The target was a DUF2653 domain-containing protein from Peribacillus deserti, possibly just one domain of it, and the binder was a 126-residue nanobody.

Target sequence: MEILFNEQDLIDSLCVYTSLRENIPPEQVQADLGYDQEYGFSASSLAYGRTLRFDEQDMIDAVADYLQEYHQFRPDSLHVKFSYLEEDGIAAVIQVNNSY

Starting nanobody: QVQLQESGGGLVAAGGSLRLSCAASGNISSIKTTGWYRQAPGKERELVASIASDGIIIYADSVKGRFTISRDNAKNTVYLAMASLKPEDTAVYYCAASRLHAPGYGPGDEGYYDYWGQGTQVTVSS

The two are predicted to dock like this:
């Protein structure tokens, strides 16, 4: 089973991730995604003048938390892969493993 | 209550295409996820695809790249566009919809879905 996150889905997961950790309404959070060929995937969020920076593992955690909270997936069953395409931007594919 | 009505099933040659429709009526504002399941004779019912109100889409590995799920909110209808059909896609296709569930159920679990359609037959000839 495979779950698809487009760029907006990833942004939404980071907004919720920031909201829960900073106790800020998610509509007050602006998130941005980044890809660098040398350093890989990253992201940031901005809320009330404060910037938080996320590495790839933080982005994975945000996706897993979102899927657990809103879609009832177990985080330990998820394998997240990010991709960058100039046409589509940053996206993720999540494989769901039921072998636990 | 929510009522689901499938349409668009039929007989098609291998390599052909079909589009299934699932029209929802009743208390549709409570629907979180709409999905398609299928059951071939002698097999368990399996998830084909689902689309949630937040736009998250799930596909079974067996249909990835061939099937596309979409939603028309104005018509309260979810579509399954099926391309490159194979004989192994032959099954009864069921539309299913869910509301928010207790922990322990997710979109890949049949117990997640509260409402089921009557099913529509898809037959793919070789």

Numbering runs sequentially along each chain, not by an antibody scheme. The site on the target comprised strand residues Met1 to Phe5 and Gln95, helical residues Asp9, Tyr66, Tyr70 and His71, and loop residues Gln72 and Phe73. The nanobody began by engaging it mainly through CDR2, pairing backbone to backbone with the target's first strand.

All structures and binding changes here were computed predictions, not measurements. Each variant was made from, and compared with, the parent sequence, meaning the best design up to that point.

## I58H

Against the parent sequence, the I58H variant lost heavily on predicted affinity. In CDR2, Ile58 had nestled against the target's Met1, Ile3 and Phe73, whereas histidine yielded no reliable binding arrangement. Its polar ring probably suited this greasy patch poorly.

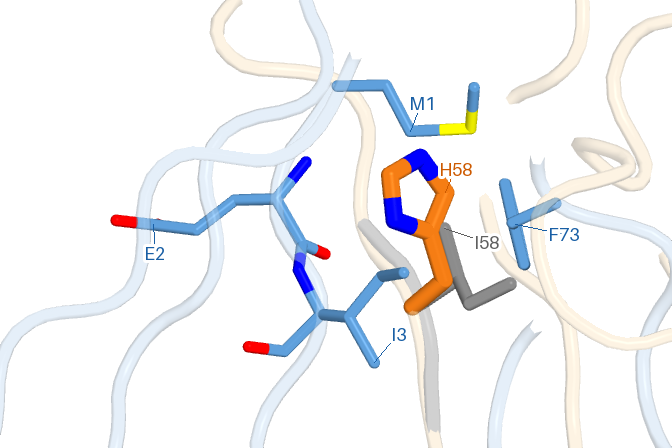
I58H laid onto the parent's pose, with the old side chain gray, the new one orange and target Met1, Glu2, Ile3 and Phe73 blue. Only one of the repeated predictions is pictured each time, with dashes for its possible hydrogen bonds; the description keeps to bonds found in a majority of the models.

## A52S

A52S appeared to impair predicted binding. Ala52 in CDR2 had only grazed the target's His71, and with serine the complex became uncertain. A hydroxyl is costly to shield from water without a partner, which may explain the loss.

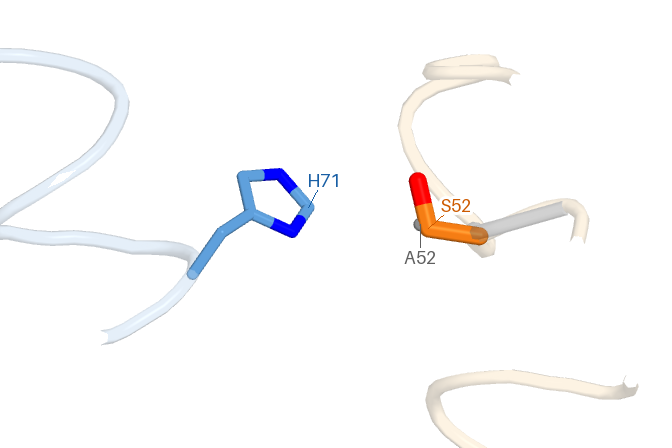
A52S beside target His71.

## Y59R

The computed verdict on Y59R was beneficial, and the swap was kept. Like tyrosine, arginine at this CDR2 position made a backbone hydrogen bond with target Glu2 and leaned on target Leu4. It added a salt bridge to Glu2, while the binder's Lys64 stopped packing against that glutamate. Either gaining arginine or shedding the aromatic ring could have helped.

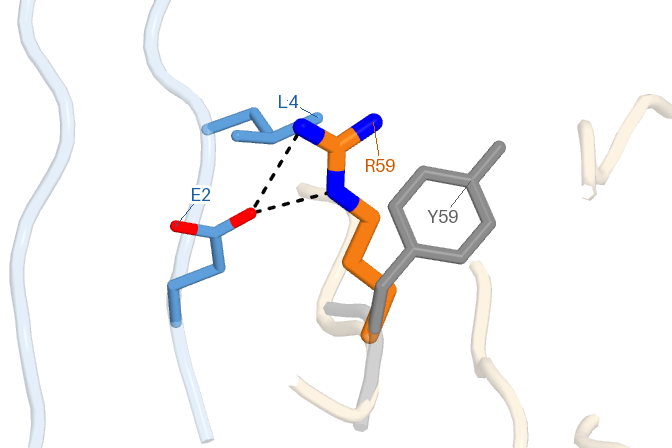
Y59R with target Glu2 and Leu4.

## D54E

With D54E, the binder's predicted hold loosened sharply. Asp54 in CDR2 had hydrogen-bonded to the target's Tyr66 and His71, and the variant could not be placed reliably. Glutamate keeps the charge but is one carbon longer, suggesting that reach mattered.

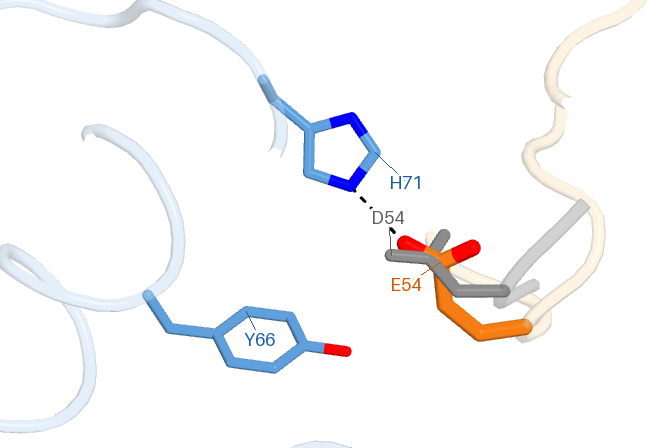
D54E with target Tyr66 and His71.

## R59D

The R59D variant fell far behind the parent sequence in predicted affinity. No dependable pose remained to preserve the arginine's contacts with target Glu2 and Leu4. Aspartate may have repelled Glu2, and it also tends to fit poorly in paired strands.

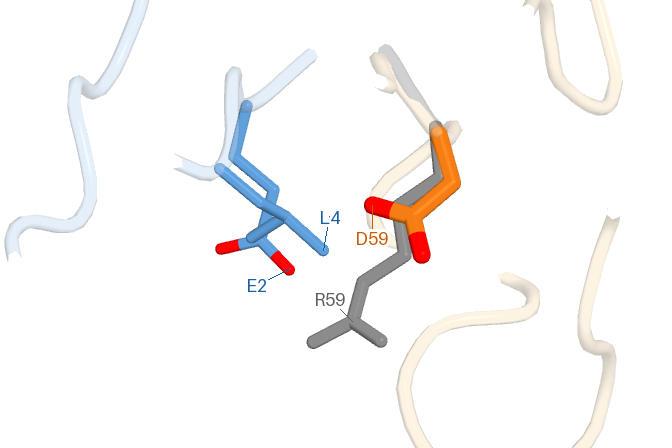
R59D laid onto the parent's pose, with target Glu2 and Leu4.

## I56R

I56R appeared to damage modelled binding severely. Ile56 in CDR2 had sat among the target's Phe5, Asp9, Tyr66 and His71, while arginine gave no convincing complex. Despite the nearby aspartate, this largely aromatic surface probably could not accommodate a long, charged side chain.

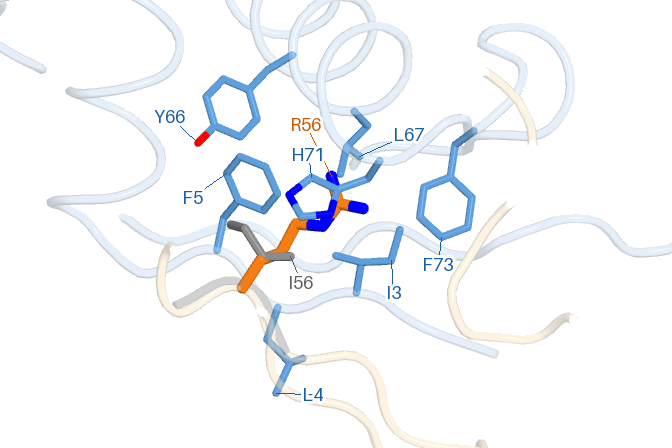
I56R laid onto the parent's pose, with target residues including Phe5, Tyr66 and His71.

## D54L

D54L was predicted to be strongly detrimental. Leucine branches like aspartate, but its side chain cannot hydrogen-bond to target Tyr66 and His71, and the binder's placement became doubtful. Shape alone seemed insufficient.

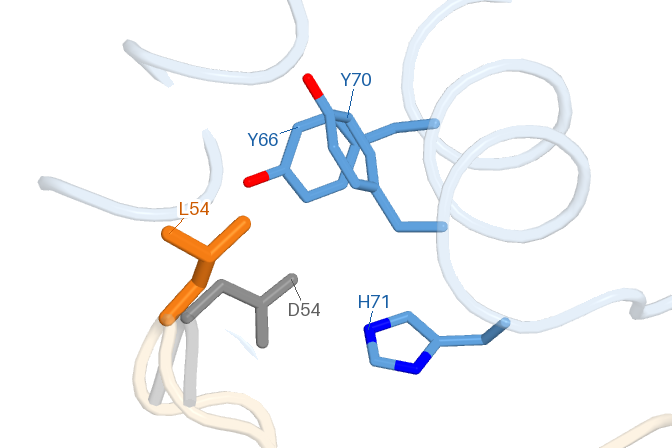
D54L with target Tyr66, Tyr70 and His71.

## R59A

With R59A, the predicted hold was essentially unchanged, so Arg59 stayed. Alanine kept the backbone bond to target Glu2 but gave up the salt bridge and the contact with target Leu4, while binder Lys64 settled against Glu2 again. The arginine's salt bridge therefore looked dispensable, a reminder that an attractive contact need not explain a gain.

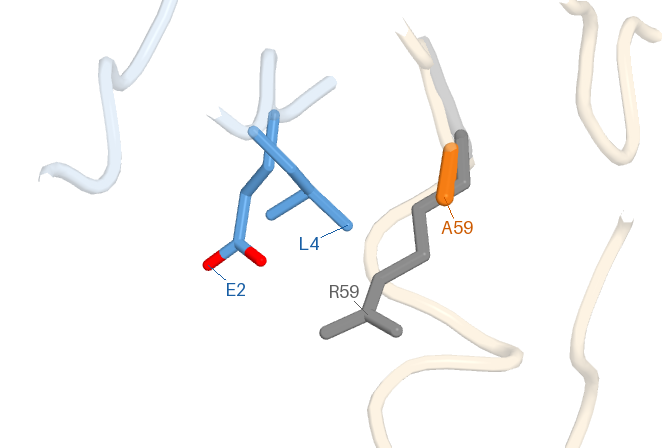
R59A with target Glu2 and Leu4.

## I57L and I58V

The variant combining I57L and I58V won on predicted affinity, and both CDR2 swaps were carried forward. Leu57 retained the backbone bond and packing with target Leu4. The smaller Val58 still met target Met1 and Ile3 but no longer reached Phe73. These contacts did not explain the gain, and neither swap could be credited alone.

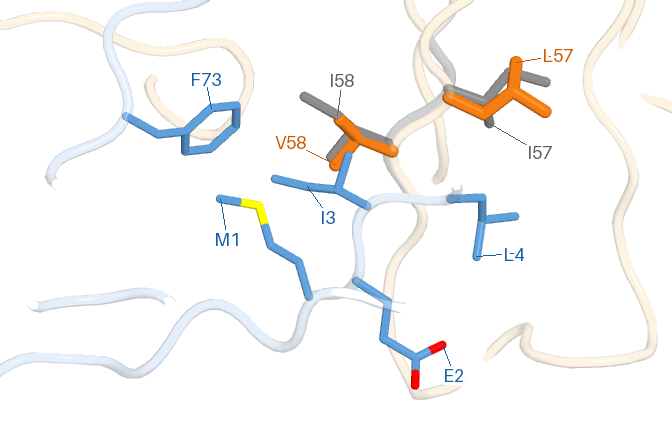
I57L and I58V with target Met1 to Leu4 and Phe73.

## A52L

A52L appeared to improve predicted binding and entered the parent sequence. Leucine rested against target His71, which alanine had merely brushed, and binder Leu47 gained contact with target Met1. Better coverage of the histidine ring plausibly outweighed two losses: binder Lys32's hydrogen bond to the backbone of target Tyr70, and binder Ile56's contact with His71.

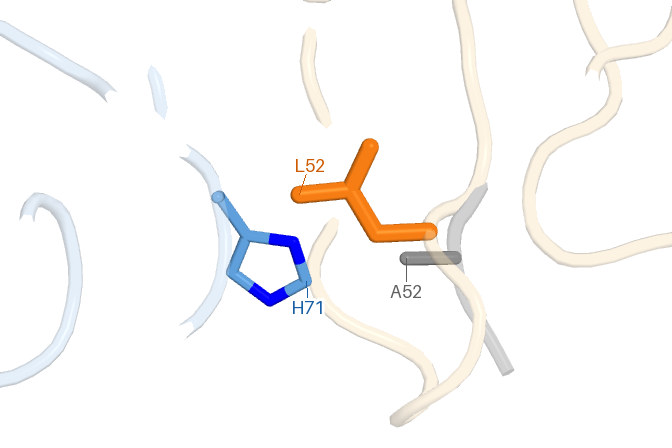
A52L beside target His71.

## L52S

The computed verdict on L52S was detrimental. Serine scarcely reached target His71, and binder Leu47 left target Met1. The binder's Ile56 regained His71, but apparently could not replace the packing leucine had supplied.

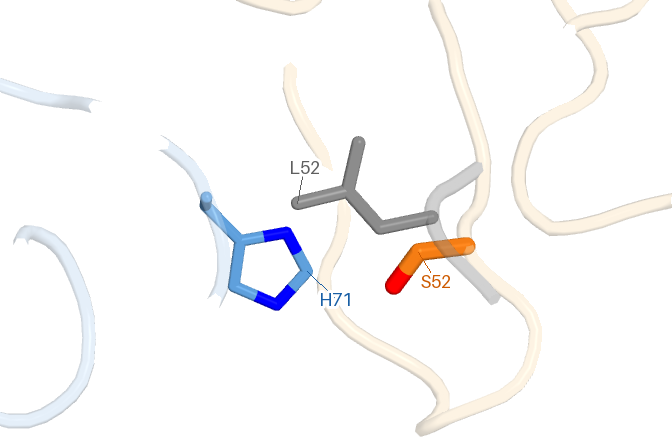
L52S beside target His71.

## D54N

With D54N, the modelled hold loosened greatly. Asparagine still hydrogen-bonded to target Tyr66 and His71, so the contacts alone offered no explanation. Taken with the glutamate and leucine variants, this suggested a need for both negative charge and short reach.

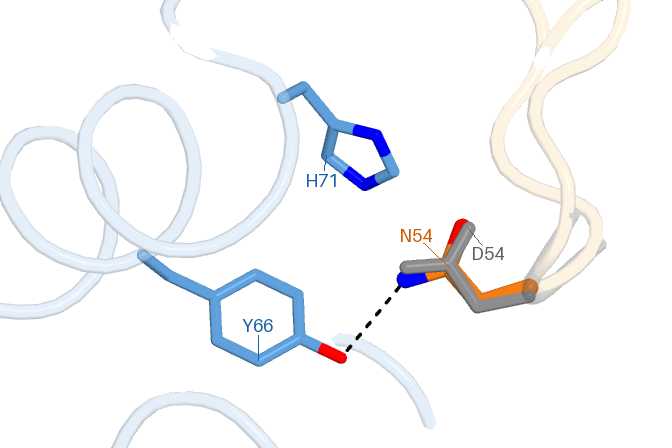
D54N with target Tyr66 and His71.

## Y105G

The Y105G variant roughly tied on predicted affinity and was not kept. Tyrosine and glycine at this CDR3 position both only skimmed target Gln72, so the ring seemed to contribute little.

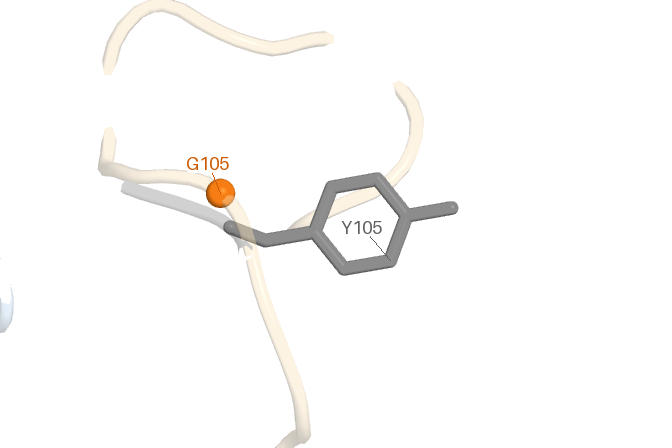
Close-up of Y105G in the binder.

## G106T

G106T appeared to strengthen predicted binding and was adopted. Gly106 in CDR3 had made no lasting contact, whereas threonine lay against target Phe73. Its methyl-bearing side chain probably gave the aromatic ring extra surface to pack against.

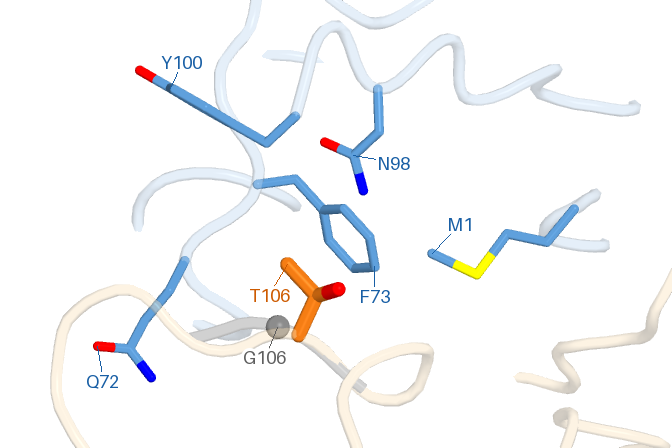
G106T with nearby target residues including Met1, Gln72 and Phe73.

## A102S

A102S was predicted to be inconsequential, and alanine stayed. This CDR3 residue hydrogen-bonded to target Gln72 through its backbone in both designs, which likely made a small side-chain change easy to tolerate.

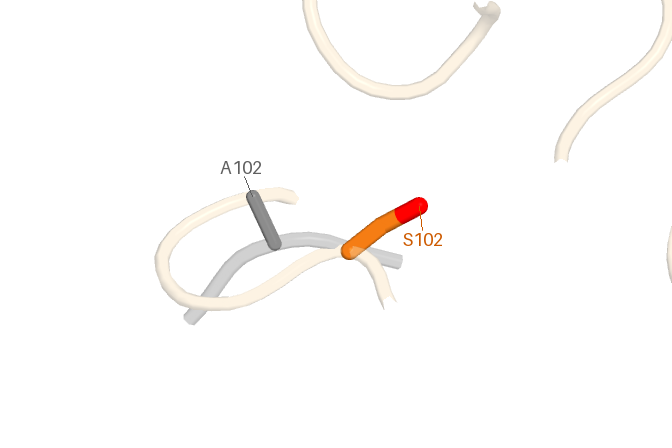
Close-up of A102S in the binder.

## L52V

With L52V, the predicted hold loosened. Valine still touched target His71, but its neighbours rearranged: binder Ile56 traded target Tyr66 for Ile3 and His71, and binder Val58 lost target Ile3. Being hydrophobic was apparently not enough without leucine's length and shape.

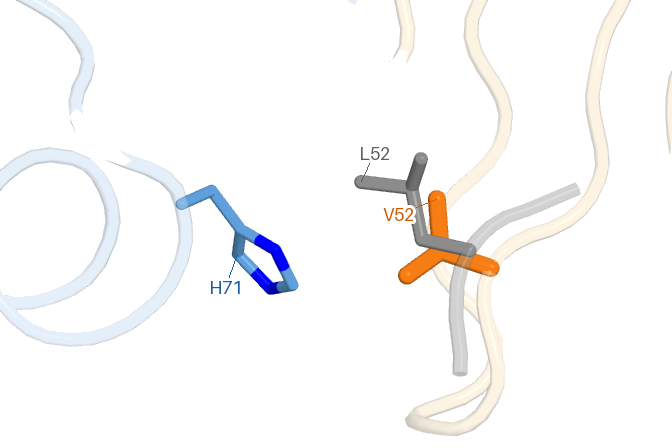
L52V beside target His71.

## S29F

The S29F variant came out about level with the parent sequence in predicted affinity and was set aside. Neither residue at this CDR1 position contacted the target consistently. A new hydrogen bond from the backbone of binder Tyr105 to target Gln72 brought no evident benefit.

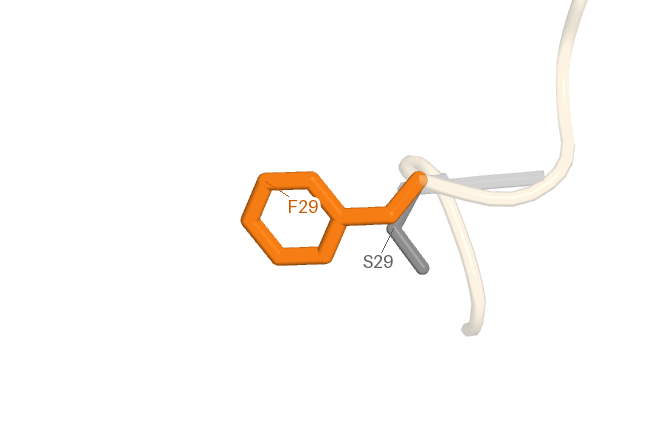
Close-up of S29F in the binder.

## L52S alongside Thr106

L52S, now in the parent sequence carrying Thr106, again appeared to impair predicted binding. Packing against target His71 dwindled to a glancing touch. Binder Ile56 picked up His71, and binder Gly104 made a backbone hydrogen bond to target Gln72, but these seemingly did not compensate.

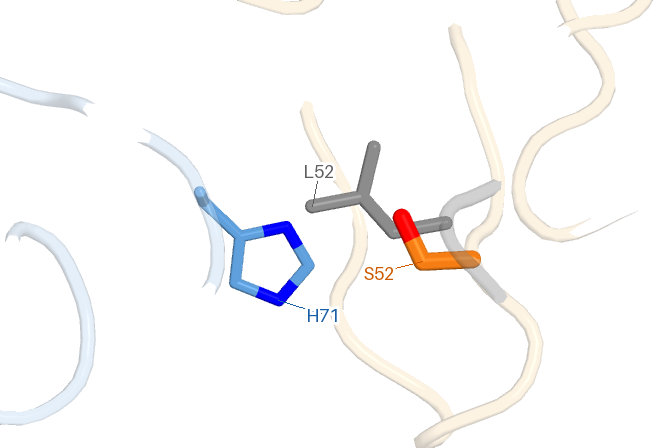
L52S with target His71.

## L52G and G104F

The computed verdict on L52G with G104F was strongly detrimental. Gly52 lost steady contact with the target, while Phe104 in CDR3 pressed against target Met1, Ile3, His71 and Phe73, where glycine had only brushed Gln72. The binder shifted. Its Ile56 and His101 gained target His71 and its Lys64 packed against target Glu2, but its Thr106 and Pro107 both left Phe73. Losing leucine, adding a bulky ring, or both could have been responsible.

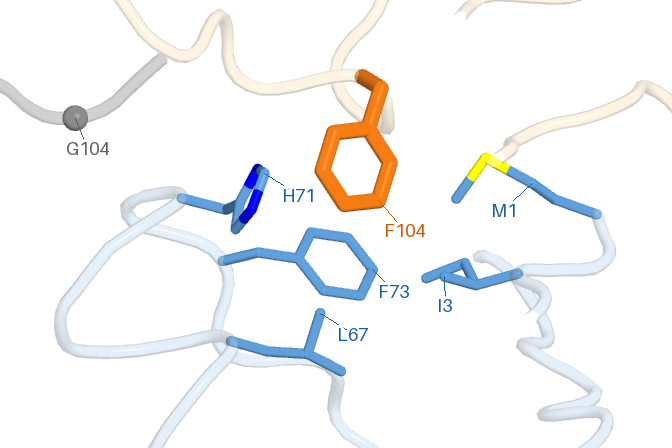
G104F with the earlier binder laid onto the new pose, beside target Met1, Ile3, Leu67, His71 and Phe73.

## The resulting design

The best design overall carried A52L, I57L, I58V, Y59R and G106T. It was predicted to bind far better than the starting nanobody, with a confidently modelled interface.

Final sequence: QVQLQESGGGLVAAGGSLRLSCAASGNISSIKTTGWYRQAPGKERELVASILSDGILVRADSVKGRFTISRDNAKNTVYLAMASLKPEDTAVYYCAASRLHAPGYTPGDEGYYDYWGQGTQVTVSS

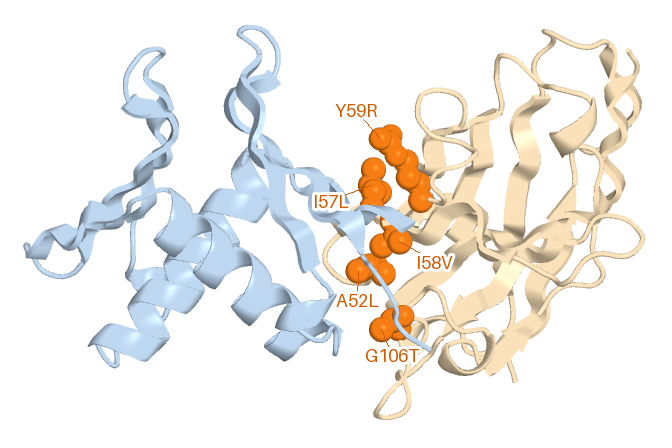
The final complex, with the target pale blue, the binder pale orange and side chains changed from the start as orange spheres.

The predictions favored a binder whose CDR2 paired with the target's first strand, through backbone bonds from positions 57 and 59 to target Leu4 and Glu2. Around that pairing they favored aliphatic side chains: Leu52 against target His71, Ile56 against target Phe5 and Tyr66, and Leu57 with Val58, tested only together, along the strand. Position 54 needed aspartate facing target Tyr66 and His71, while position 59 accepted arginine or alanine. In CDR3, Thr106 joined Pro107 against target Phe73, and His101 and the Ala102 backbone bonded to target Gln72. The swaps tried at binder positions 29, 102 and 105 mattered little.

On the binder, the predictions argued against shrinking Leu52, replacing Asp54 even with a close relative, and placing arginine at 56, histidine at 58 or aspartate at 59.